# An antibody Fv against ribosomal protein L27

Our target is 60S ribosomal protein L27 from Neoptera, a component of the large ribosomal subunit. The site is mostly loops, with a few strand residues and a little helix, and it includes the C-terminal tail.

Here is the target: MRKIMKANKIVIVLSGRYAGRKAIIVKTVDDGGADKPFGHALVAGIDRYPRKVTKSMGKTKLKKKSKIKPFLKVLNYNHLMPTRYTASEITFDKLSPKDLKDPAKRKAHRFQTRVKFETSYKEGKNKWFFQKLRF

And here is our starting Fv: VH: EVQLVQSGAEVKKPGSSVKVSCKASGGTFSGLGSSWVRQAPGQGLEWMGAIDLRTGTTNYAQKFQGRVTITADESTSTAYMELSSLRSEDTAVYYCARIVIEIGLLIYWGQGTLVTVSS VL: NFMLTQPHSVSESPGKTVTISCTRSSGSIGESSVQWYQQRPGSAPTTVIYEDSLRPSGVPDRFSGSIDSSSNSASLTISGLKTEDEADYYCQSADRSRRVLVFGGGTKLTVL

Structure prediction before any mutation:
């Protein structure tokens, strides 16, 4: 389990508020840290998935349908299930677990994450990550 | 850590219905789906259907369409499977499982409930 | 829908390696994730492989899974066989167009 938990791996959240959602591992701490006594990851995930878009859509409709509600959370590895997918070309600048404790920093990082997700979605990248229903 | 505990064995007559419960503990109920699989004596696993607990959407195997109803009660963390118009060939162990809908994985399984349809 | 076909039984000696096949009848095996479940007698199934080749926590690395597009099949390989591996094994995939799960018929593994 731990040897496949790394940055940009796509995981499924198994418990808590965001159970069942897909998320990208941003940063890992395999042996625990000051605030967490065991292995954990900072993840950036999708709370509300984007709606289907077409190439014929107008600019205003495309923007509305492409909206994504992200979440940022620190989760124990036991609450994460790795998938075979890895997110391509999405980077998270200087985002750390302690940034989530500061409301202003958390809000800024959440907004940046939303922009990154919406850009990736509009470019047709990471399609599996943005699909709401796969079964 | 997640445990699924099913209701006890039942003996039913042909033409009747059965409703099997599946209570989840040790984790969050509403994020994963709930699915049901049965196994007749000496036979393989047969998927019956699932419910997506986030949307309430159900999907059933065609064989059971019209006879099976899968429901869930978030307040008690319990899923239910009801099978109607029972026949002797419905005699089986019925398993509940939590399903990761995104990949179709049955990740946590209950202990099984034997339903015997007499005659 | 498609079917998943497994051998009815396989046997092998302790310490050896066995491979259980799972052949998809129509469409490509790679269209959906393949899972493998182990069921010991009298017990509920447990997952040994998910997403073609990934192991859940607690499953020994002597269990491995693979996909072969040329034969349109998935395989479960168990090396270093132990008597405790004696069980029924099921492959499972999904028919995304009908939104249903499909199980293989199951394979009884005997360790002699």
């Amino acid at each position: 389990m731990r040897k496949i938990m790394k940055a940009n791996k796509i995981v499924i959240v198994l418990s808590g508020r965001y159970a069942g959602r897909k998320a990208i591992i941003v940063k890992t701490v395999d042996d625990g840290g000051a605030d967490k006594p065991f292995g954990h990851a900072l993840v950036a995930g999708i709370d509300r998935y984007p709606r289907k878009v077409t190439k014929s859509m107008g600019k205003t409709k495309l923007k509305k349908k492409s909206k994504i509600k992200p979440f940022l959370k620190v989760l124990n590895y036991n609450h994460l299930m790795p998938t075979r997918y890895t997110a391509s070309e999405i980077t998270f600048d200087k985002l750390s677990p302690k940034d989530l404790k500061d409301p202003a920093k958390r809000k800024a990082h959440r907004f940046q994450t939303r922009v990154k997700f919406e850009t990736s979605y509009k470019e047709g990248k990471n399609k599996w990550f943005f699909q709401k229903l796969r079964f | 850590e997640v445990q699924l505990v099913q209701s006890g064995a039942e003996v039913k007559k042909p033409g009747s219905s059965v409703k099997v419960s599946c209570k989840a503990s040790g984790g969050t109920f509403s994020g994963l789906g709930s699915s049901w699989v049965r196994q007749a004596p000496g036979q393989g696993l047969e998927w019956m259907g699932a419910i997506d607990l986030r949307t309430g959407t159900t999907n059933y195997a065609q064989k059971f369409q019209g006879r099976v109803t899968i429901t869930a009660d978030e307040s008690t963390s319990t899923a239910y499977m009801e099978l109607s118009s029972l026949r002797s060939e419905d005699t089986a162990v019925y398993y509940c499982a939590r399903i990761v809908i995104e990949i179709g994985l049955l990740i946590y399984w209950g202990q099984g409930t034997l339903v015997t349809v007499s005659s | 829908n498609f079917m998943l076909t497994q051998p009815h039984s396989v046997s092998e000696s302790p310490g050896k390696t066995v491979t259980i096949s799972c052949t998809r009848s129509s469409g490509s095996i790679g269209e959906s994730s393949v899972q493998w479940y182990q069921q010991r007698p009298g017990s509920a199934p447990t997952t040994v492989i998910y997403e073609d080749s990934l192991r859940p926590s607690g499953v020994p690395d002597r269990f491995s899974g693979s996909i072969d597009s040329s034969s349109n099949s998935a395989s479960l390989t168990i090396s270093g066989l132990k008597t405790e591996d004696e069980a029924d094994y099921y492959c499972q995939s999904a028919d995304r167009s009908r939104r249903v799960l499909v199980f293989g018929g199951g394979t009884k593994l005997t360790v002699l």

Numbering is sequential along each chain, not by an antibody scheme. Antibody residues are marked heavy or light, and the rest belong to the target.

At the outset, heavy CDR3 lies against Ile12, Leu14, Met81 and Trp128. The light chain meets the stretch from Met81 to Arg84, and both chains gather around the terminal Phe135.

All the structures and outcomes we discuss are computed predictions, not laboratory measurements. In each round, a script mutates the best design so far, which we call the reference.

## Round 1

We begin with heavy leucine 105 to valine, light serine 33 to isoleucine and light tyrosine 50 to threonine. The combination is computed to be unfavorable.

Light Tyr50, a framework residue, rests against Met81 and Pro82 and hydrogen-bonds to the Pro82 backbone. Threonine only grazes Met81. Heavy Val105 still meets Met81, so the missing tyrosine is our likeliest suspect.

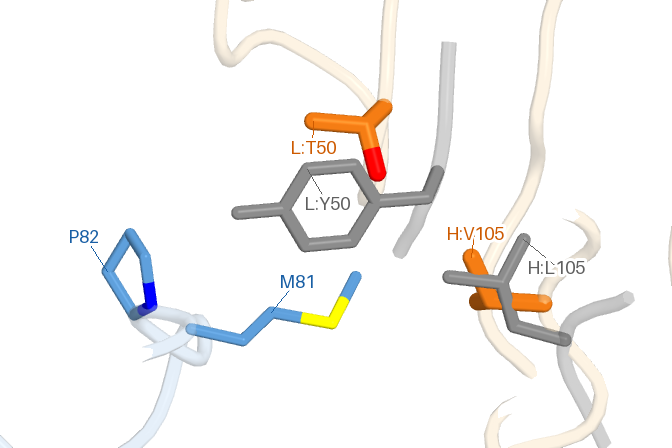
Light tyrosine 50 to threonine and heavy leucine 105 to valine appear with old side chains gray, new ones orange, and target Met81 and Pro82 blue. In every panel, a dashed line is a polar contact in that particular model; the text counts only contacts that most of the models share.

## Round 2

Next come heavy glycine 31 to phenylalanine, heavy isoleucine 101 to tyrosine and heavy glutamate 102 to tryptophan. Together they are computed to be unfavorable.

The rings all find partners, with heavy Trp102 leaving Lys22 for Ile12, Trp128 and Leu133. But heavy position 101 loses its backbone hydrogen bond with Phe135. Perhaps the bulk displaces the loop.

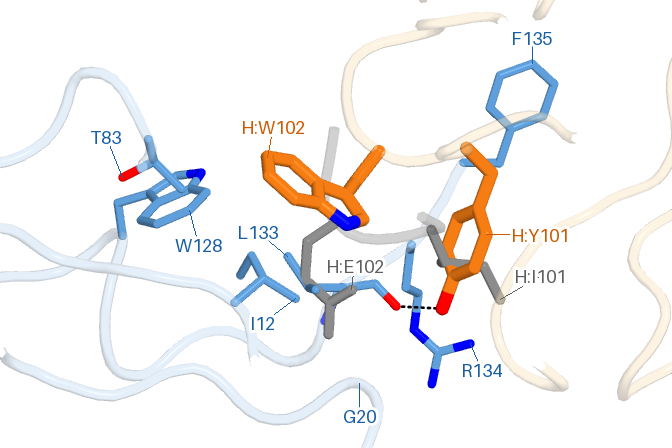
Heavy glutamate 102 to tryptophan and heavy isoleucine 101 to tyrosine are shown with target Ile12, Trp128, Leu133 and Phe135.

## Round 3

Heavy glycine 31 to isoleucine, light serine 33 to threonine and light arginine 96 to lysine are computed to be unfavorable as a set.

Heavy Ile31 settles against Ala19, but nearby heavy Thr28 loses its hydrogen bond to Gly16. Light Lys96 also gives up arginine's contacts with Arg134 and Phe135. Either loss could matter.

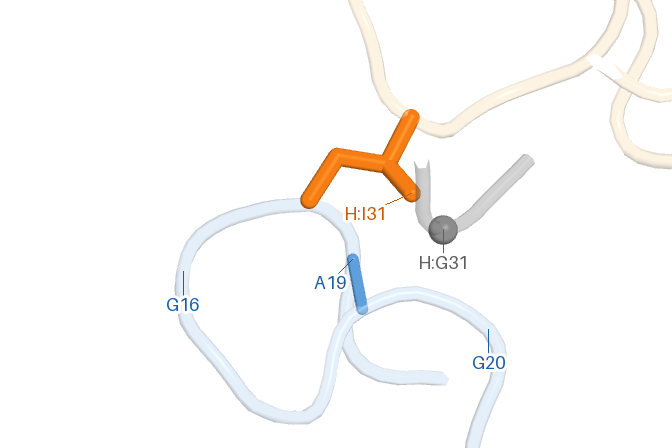
Heavy glycine 31 to isoleucine is shown with target Gly16, Ala19 and Gly20.

## Round 4

Now take heavy tyrosine 108 to methionine, light serine 32 to glycine and light arginine 99 to asparagine. The effect is computed to be neutral, so our starting design remains the reference.

Light Asn99 makes fuller contact with Phe135, while heavy Ile107 leaves Leu14 and heavy Thr28 loses its Gly16 hydrogen bond. Gains and losses may simply cancel.

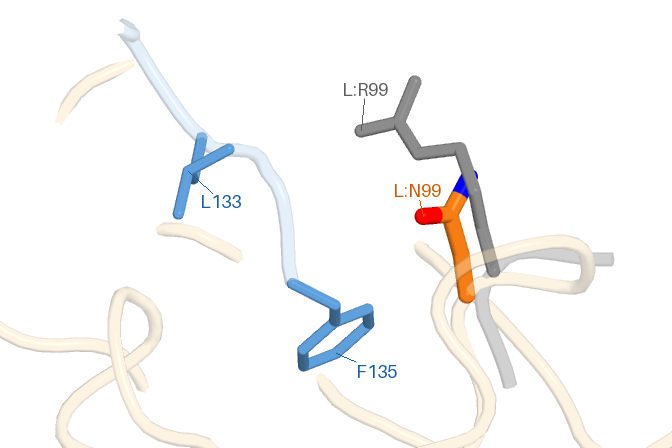
Light arginine 99 to asparagine appears with target Leu133 and Phe135.

## Round 5

A lone mutation, heavy isoleucine 99 to phenylalanine, is computed to be favorable and enters the reference.

Both side chains touch Phe135 from heavy CDR3, but an aromatic ring plausibly fits the target's ring better. The neighbors respond too: heavy Asn59 now hydrogen-bonds to the Phe135 backbone, and heavy Glu102 reaches Leu133.

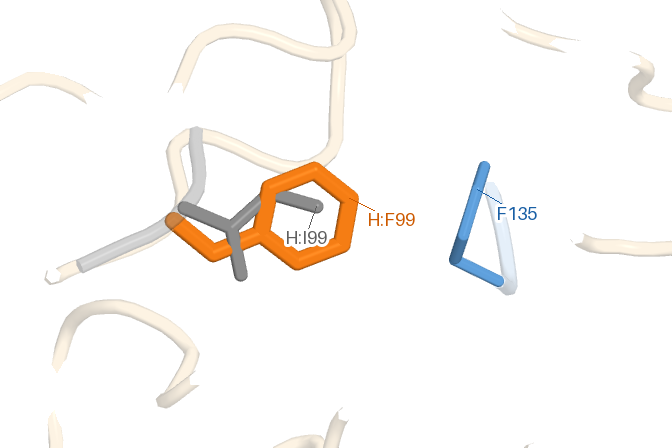
Heavy isoleucine 99 to phenylalanine is shown with target Phe135.

## Round 6

We try heavy isoleucine 107 to leucine, light glycine 30 to threonine and light aspartate 52 to asparagine. This set is computed to be favorable, and we carry it forward.

Heavy Leu107 keeps Leu14 and adds Met81, suggesting that its branching suits this hydrophobic patch. Light Thr30 has no lasting contact. Notice that light positions 51 and 52 lose their salt bridges to Arg84, a cost that better packing may outweigh.

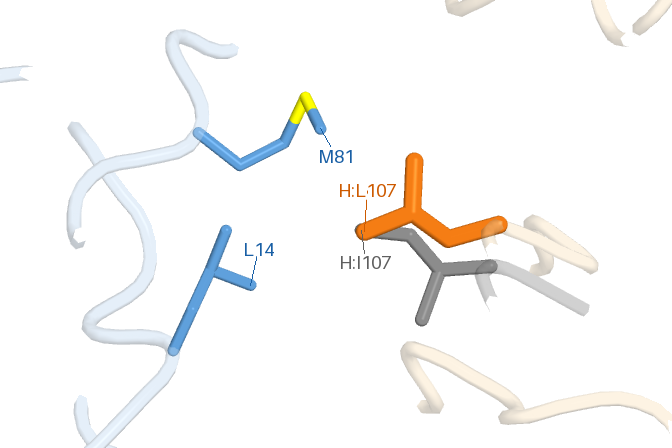
Heavy isoleucine 107 to leucine appears with target Leu14 and Met81.

## Round 7

Here we have heavy serine 34 to isoleucine, heavy phenylalanine 99 to tryptophan and heavy glycine 104 to alanine. The result, computed to be favorable, becomes the reference.

Heavy Trp99 offers Phe135 a broader ring. The other two residues make no steady contact with the target, though they might support the loops. We cannot divide the credit.

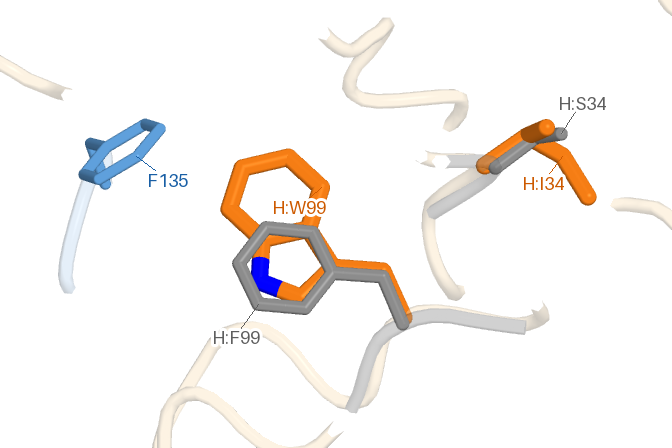
Heavy phenylalanine 99 to tryptophan and heavy serine 34 to isoleucine are shown with target Phe135.

## Round 8

What about light serine 33 to threonine, light leucine 54 to arginine and light valine 100 to tryptophan? They are computed to be strongly unfavorable.

In the reference, light Leu54 lies against Thr83, so an arginine there might repel nearby Arg84. That is only a guess, because the mutant cannot be placed reliably on the target.

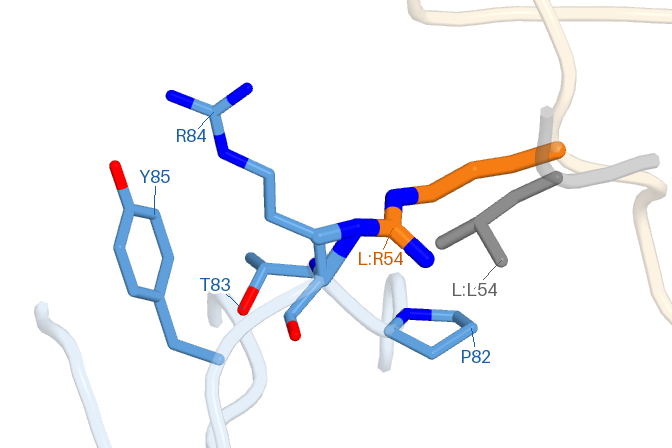
Light leucine 54 to arginine appears with target Pro82, Thr83, Arg84 and Tyr85.

## Round 9

On its own, heavy isoleucine 103 to phenylalanine is computed to be highly unfavorable.

Isoleucine touches Thr83 and Trp128. The ring keeps Thr83 but trades Trp128 for Ile12 and Met81. Meanwhile, heavy Val100 loses Ile12, and heavy Glu102 loses its hydrogen bond to Leu133. The larger residue apparently crowds its own neighbors.

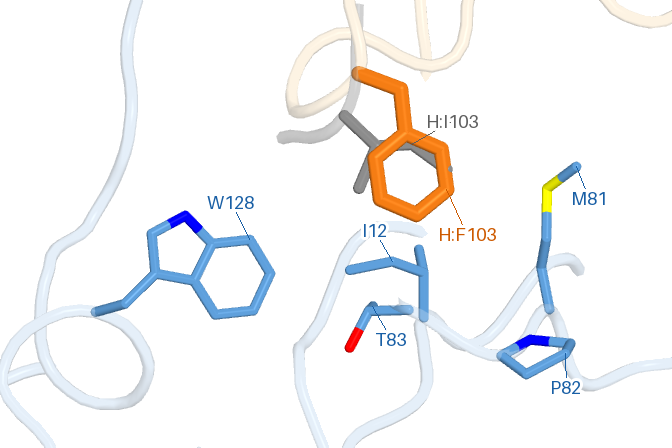
Heavy isoleucine 103 to phenylalanine is shown with target Ile12, Met81, Thr83 and Trp128.

## Round 10

With heavy threonine 28 to isoleucine, heavy tryptophan 99 to leucine and heavy alanine 104 to glycine, the change is computed to be unfavorable.

Heavy Ile28 has no hydroxyl, and the Gly16 hydrogen bond disappears along with the Ser15 and Ala19 contacts. Heavy Leu99 still meets Phe135, but without a ring. Both may contribute.

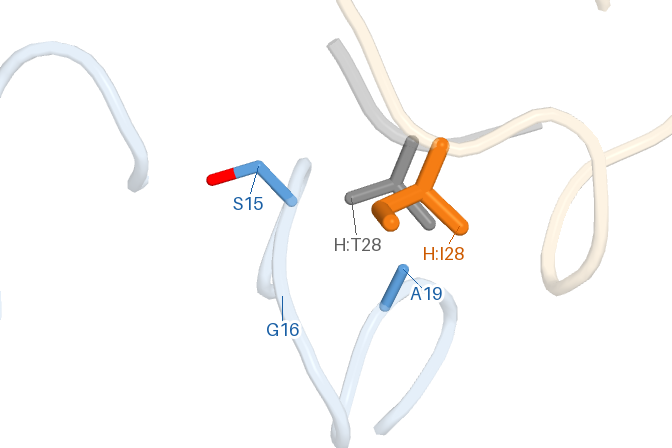
Heavy threonine 28 to isoleucine appears with target Ser15, Gly16 and Ala19.

## Round 11

We turn to heavy glycine 31 to tyrosine, light leucine 54 to glutamine and light arginine 99 to leucine. These are computed to be unfavorable by a wide margin.

Heavy Tyr31 leans on Ala19 while heavy Thr28 loses Ser15, and light Gln54 lets go of Thr83. Light Leu99 keeps Phe135, so suspicion falls on the first two mutations.

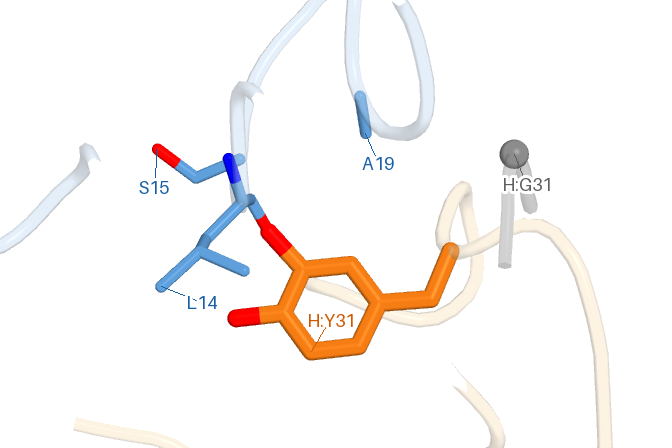
Heavy glycine 31 to tyrosine is shown with target Leu14, Ser15 and Ala19.

## Round 12

Heavy arginine 54 to asparagine, light asparagine 52 to serine and light leucine 54 to tyrosine are jointly computed to be unfavorable.

Light Tyr54 keeps Thr83, adds Ile4 and Pro82, and hydrogen-bonds to Lys9. But in heavy CDR2, the shorter asparagine loses arginine's contact with Lys132 and its hydrogen bond to the Leu133 backbone. Holding the tail may matter more.

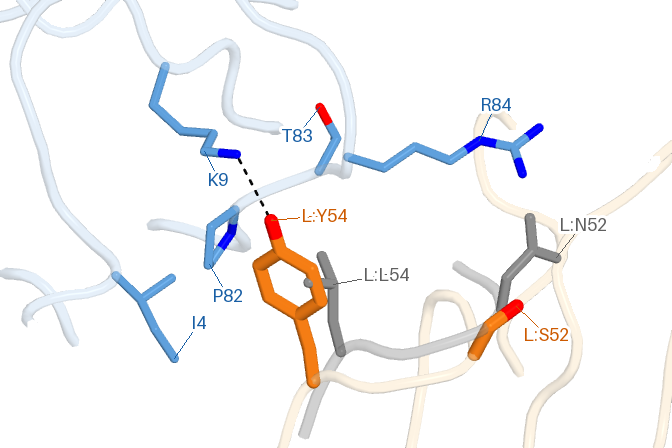
Light leucine 54 to tyrosine and light asparagine 52 to serine appear with target Ile4, Lys9, Pro82, Thr83 and Arg84.

## Round 13

Consider heavy glutamate 102 to methionine, heavy leucine 107 to tyrosine and light glutamate 51 to glutamine. The trio is computed to be unfavorable.

Each position keeps its packing partners. What vanishes is the glutamates' salt bridges to Lys22 and Arg84, along with heavy Glu102's hydrogen bond to Leu133. That points toward lost polar interactions, although neighboring contacts also shift.

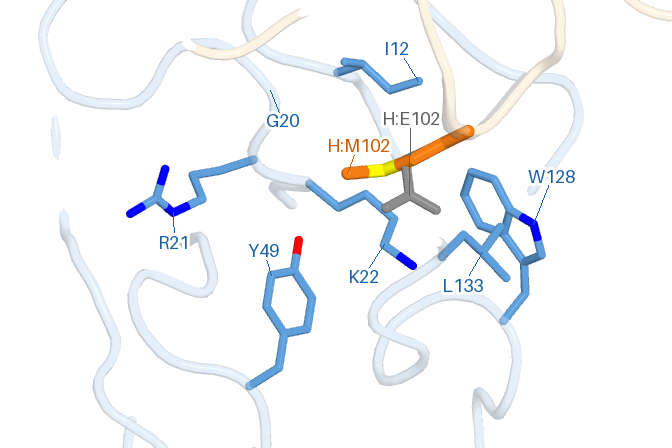
Heavy glutamate 102 to methionine is shown with target Ile12, Lys22 and Leu133.

## Round 14

Light arginine 96 to phenylalanine is computed to be about neutral, and we keep the arginine.

From light CDR3, the ring covers the same Leu133 and Phe135, but without the hydrogen bond to the Phe135 backbone. That bond seems dispensable here when the packing survives.

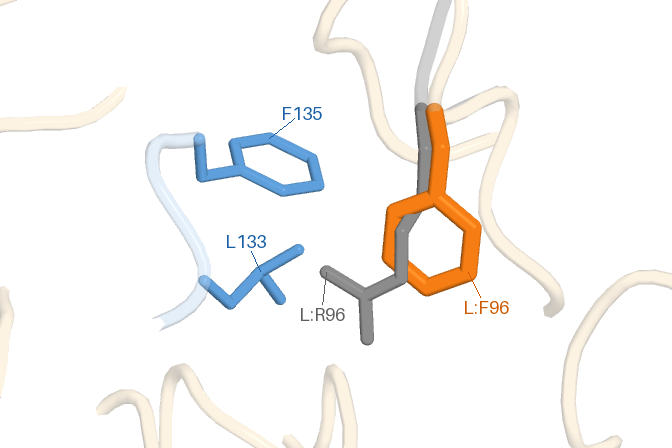
Light arginine 96 to phenylalanine appears with target Leu133 and Phe135.

## Round 15

The mutation here, light leucine 101 to arginine, is computed to be unfavorable.

Both residues touch Phe135, so contacts alone do not explain this. Placing a charge in hydrophobic surroundings may be the cost.

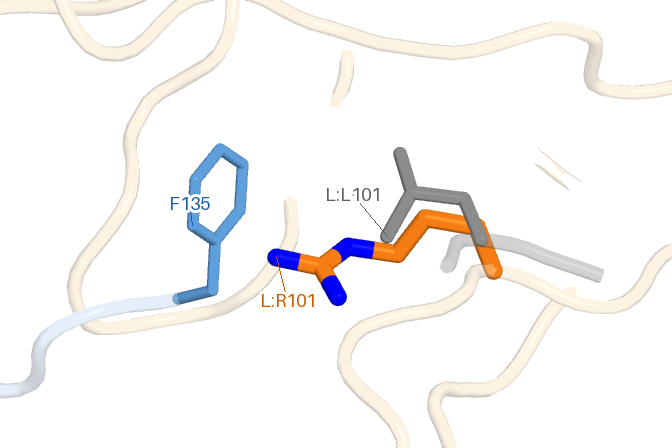
Light leucine 101 to arginine is shown with target Phe135.

## The resulting design

Our best design comes from round 7. Relative to the start, it carries heavy Ile34, Trp99, Ala104 and Leu107, plus light Thr30 and Asn52. It is computed to be far more favorable, with a confidently predicted interface.

Here is its sequence: VH: EVQLVQSGAEVKKPGSSVKVSCKASGGTFSGLGISWVRQAPGQGLEWMGAIDLRTGTTNYAQKFQGRVTITADESTSTAYMELSSLRSEDTAVYYCARWVIEIALLLYWGQGTLVTVSS VL: NFMLTQPHSVSESPGKTVTISCTRSSGSITESSVQWYQQRPGSAPTTVIYENSLRPSGVPDRFSGSIDSSSNSASLTISGLKTEDEADYYCQSADRSRRVLVFGGGTKLTVL

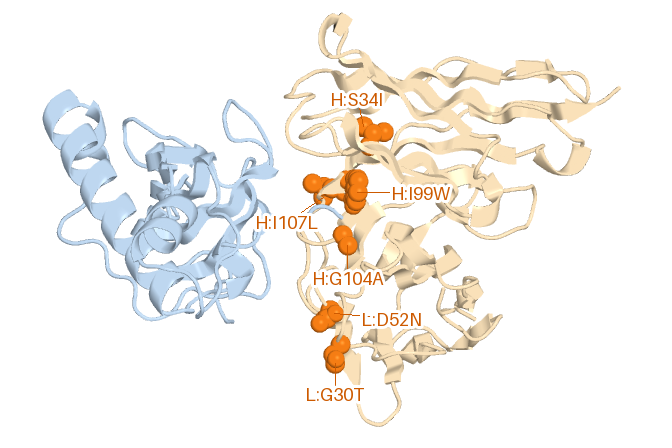
The final complex shows the target in pale blue, the antibody in pale orange, and side chains that differ from the start as orange spheres.

## What this target wants

The predictions favor a hydrophobic enclosure for target Phe135, with an aromatic at heavy 99 alongside heavy Trp47 and light Leu101. Light 96 accepts arginine or phenylalanine. Elsewhere they favor aliphatic side chains: most clearly heavy Ile103 against Thr83 and Trp128, and more tentatively heavy Leu107 against Leu14 and Met81, and light Leu54 against Thr83.

They also favor keeping the polar anchors, although that evidence comes from combined mutations. Heavy Thr28, heavy Arg54 and light Tyr50 hydrogen-bond to the target's backbone, while heavy Glu102 and light Glu51 pair with Lys22 and Arg84 in the final model.

What should we avoid? The predictions argue directly against phenylalanine at heavy 103 and arginine at light 101, and less directly against bulk at heavy 31. Above all, they favor side chains that add packing without pushing their neighbors off the target.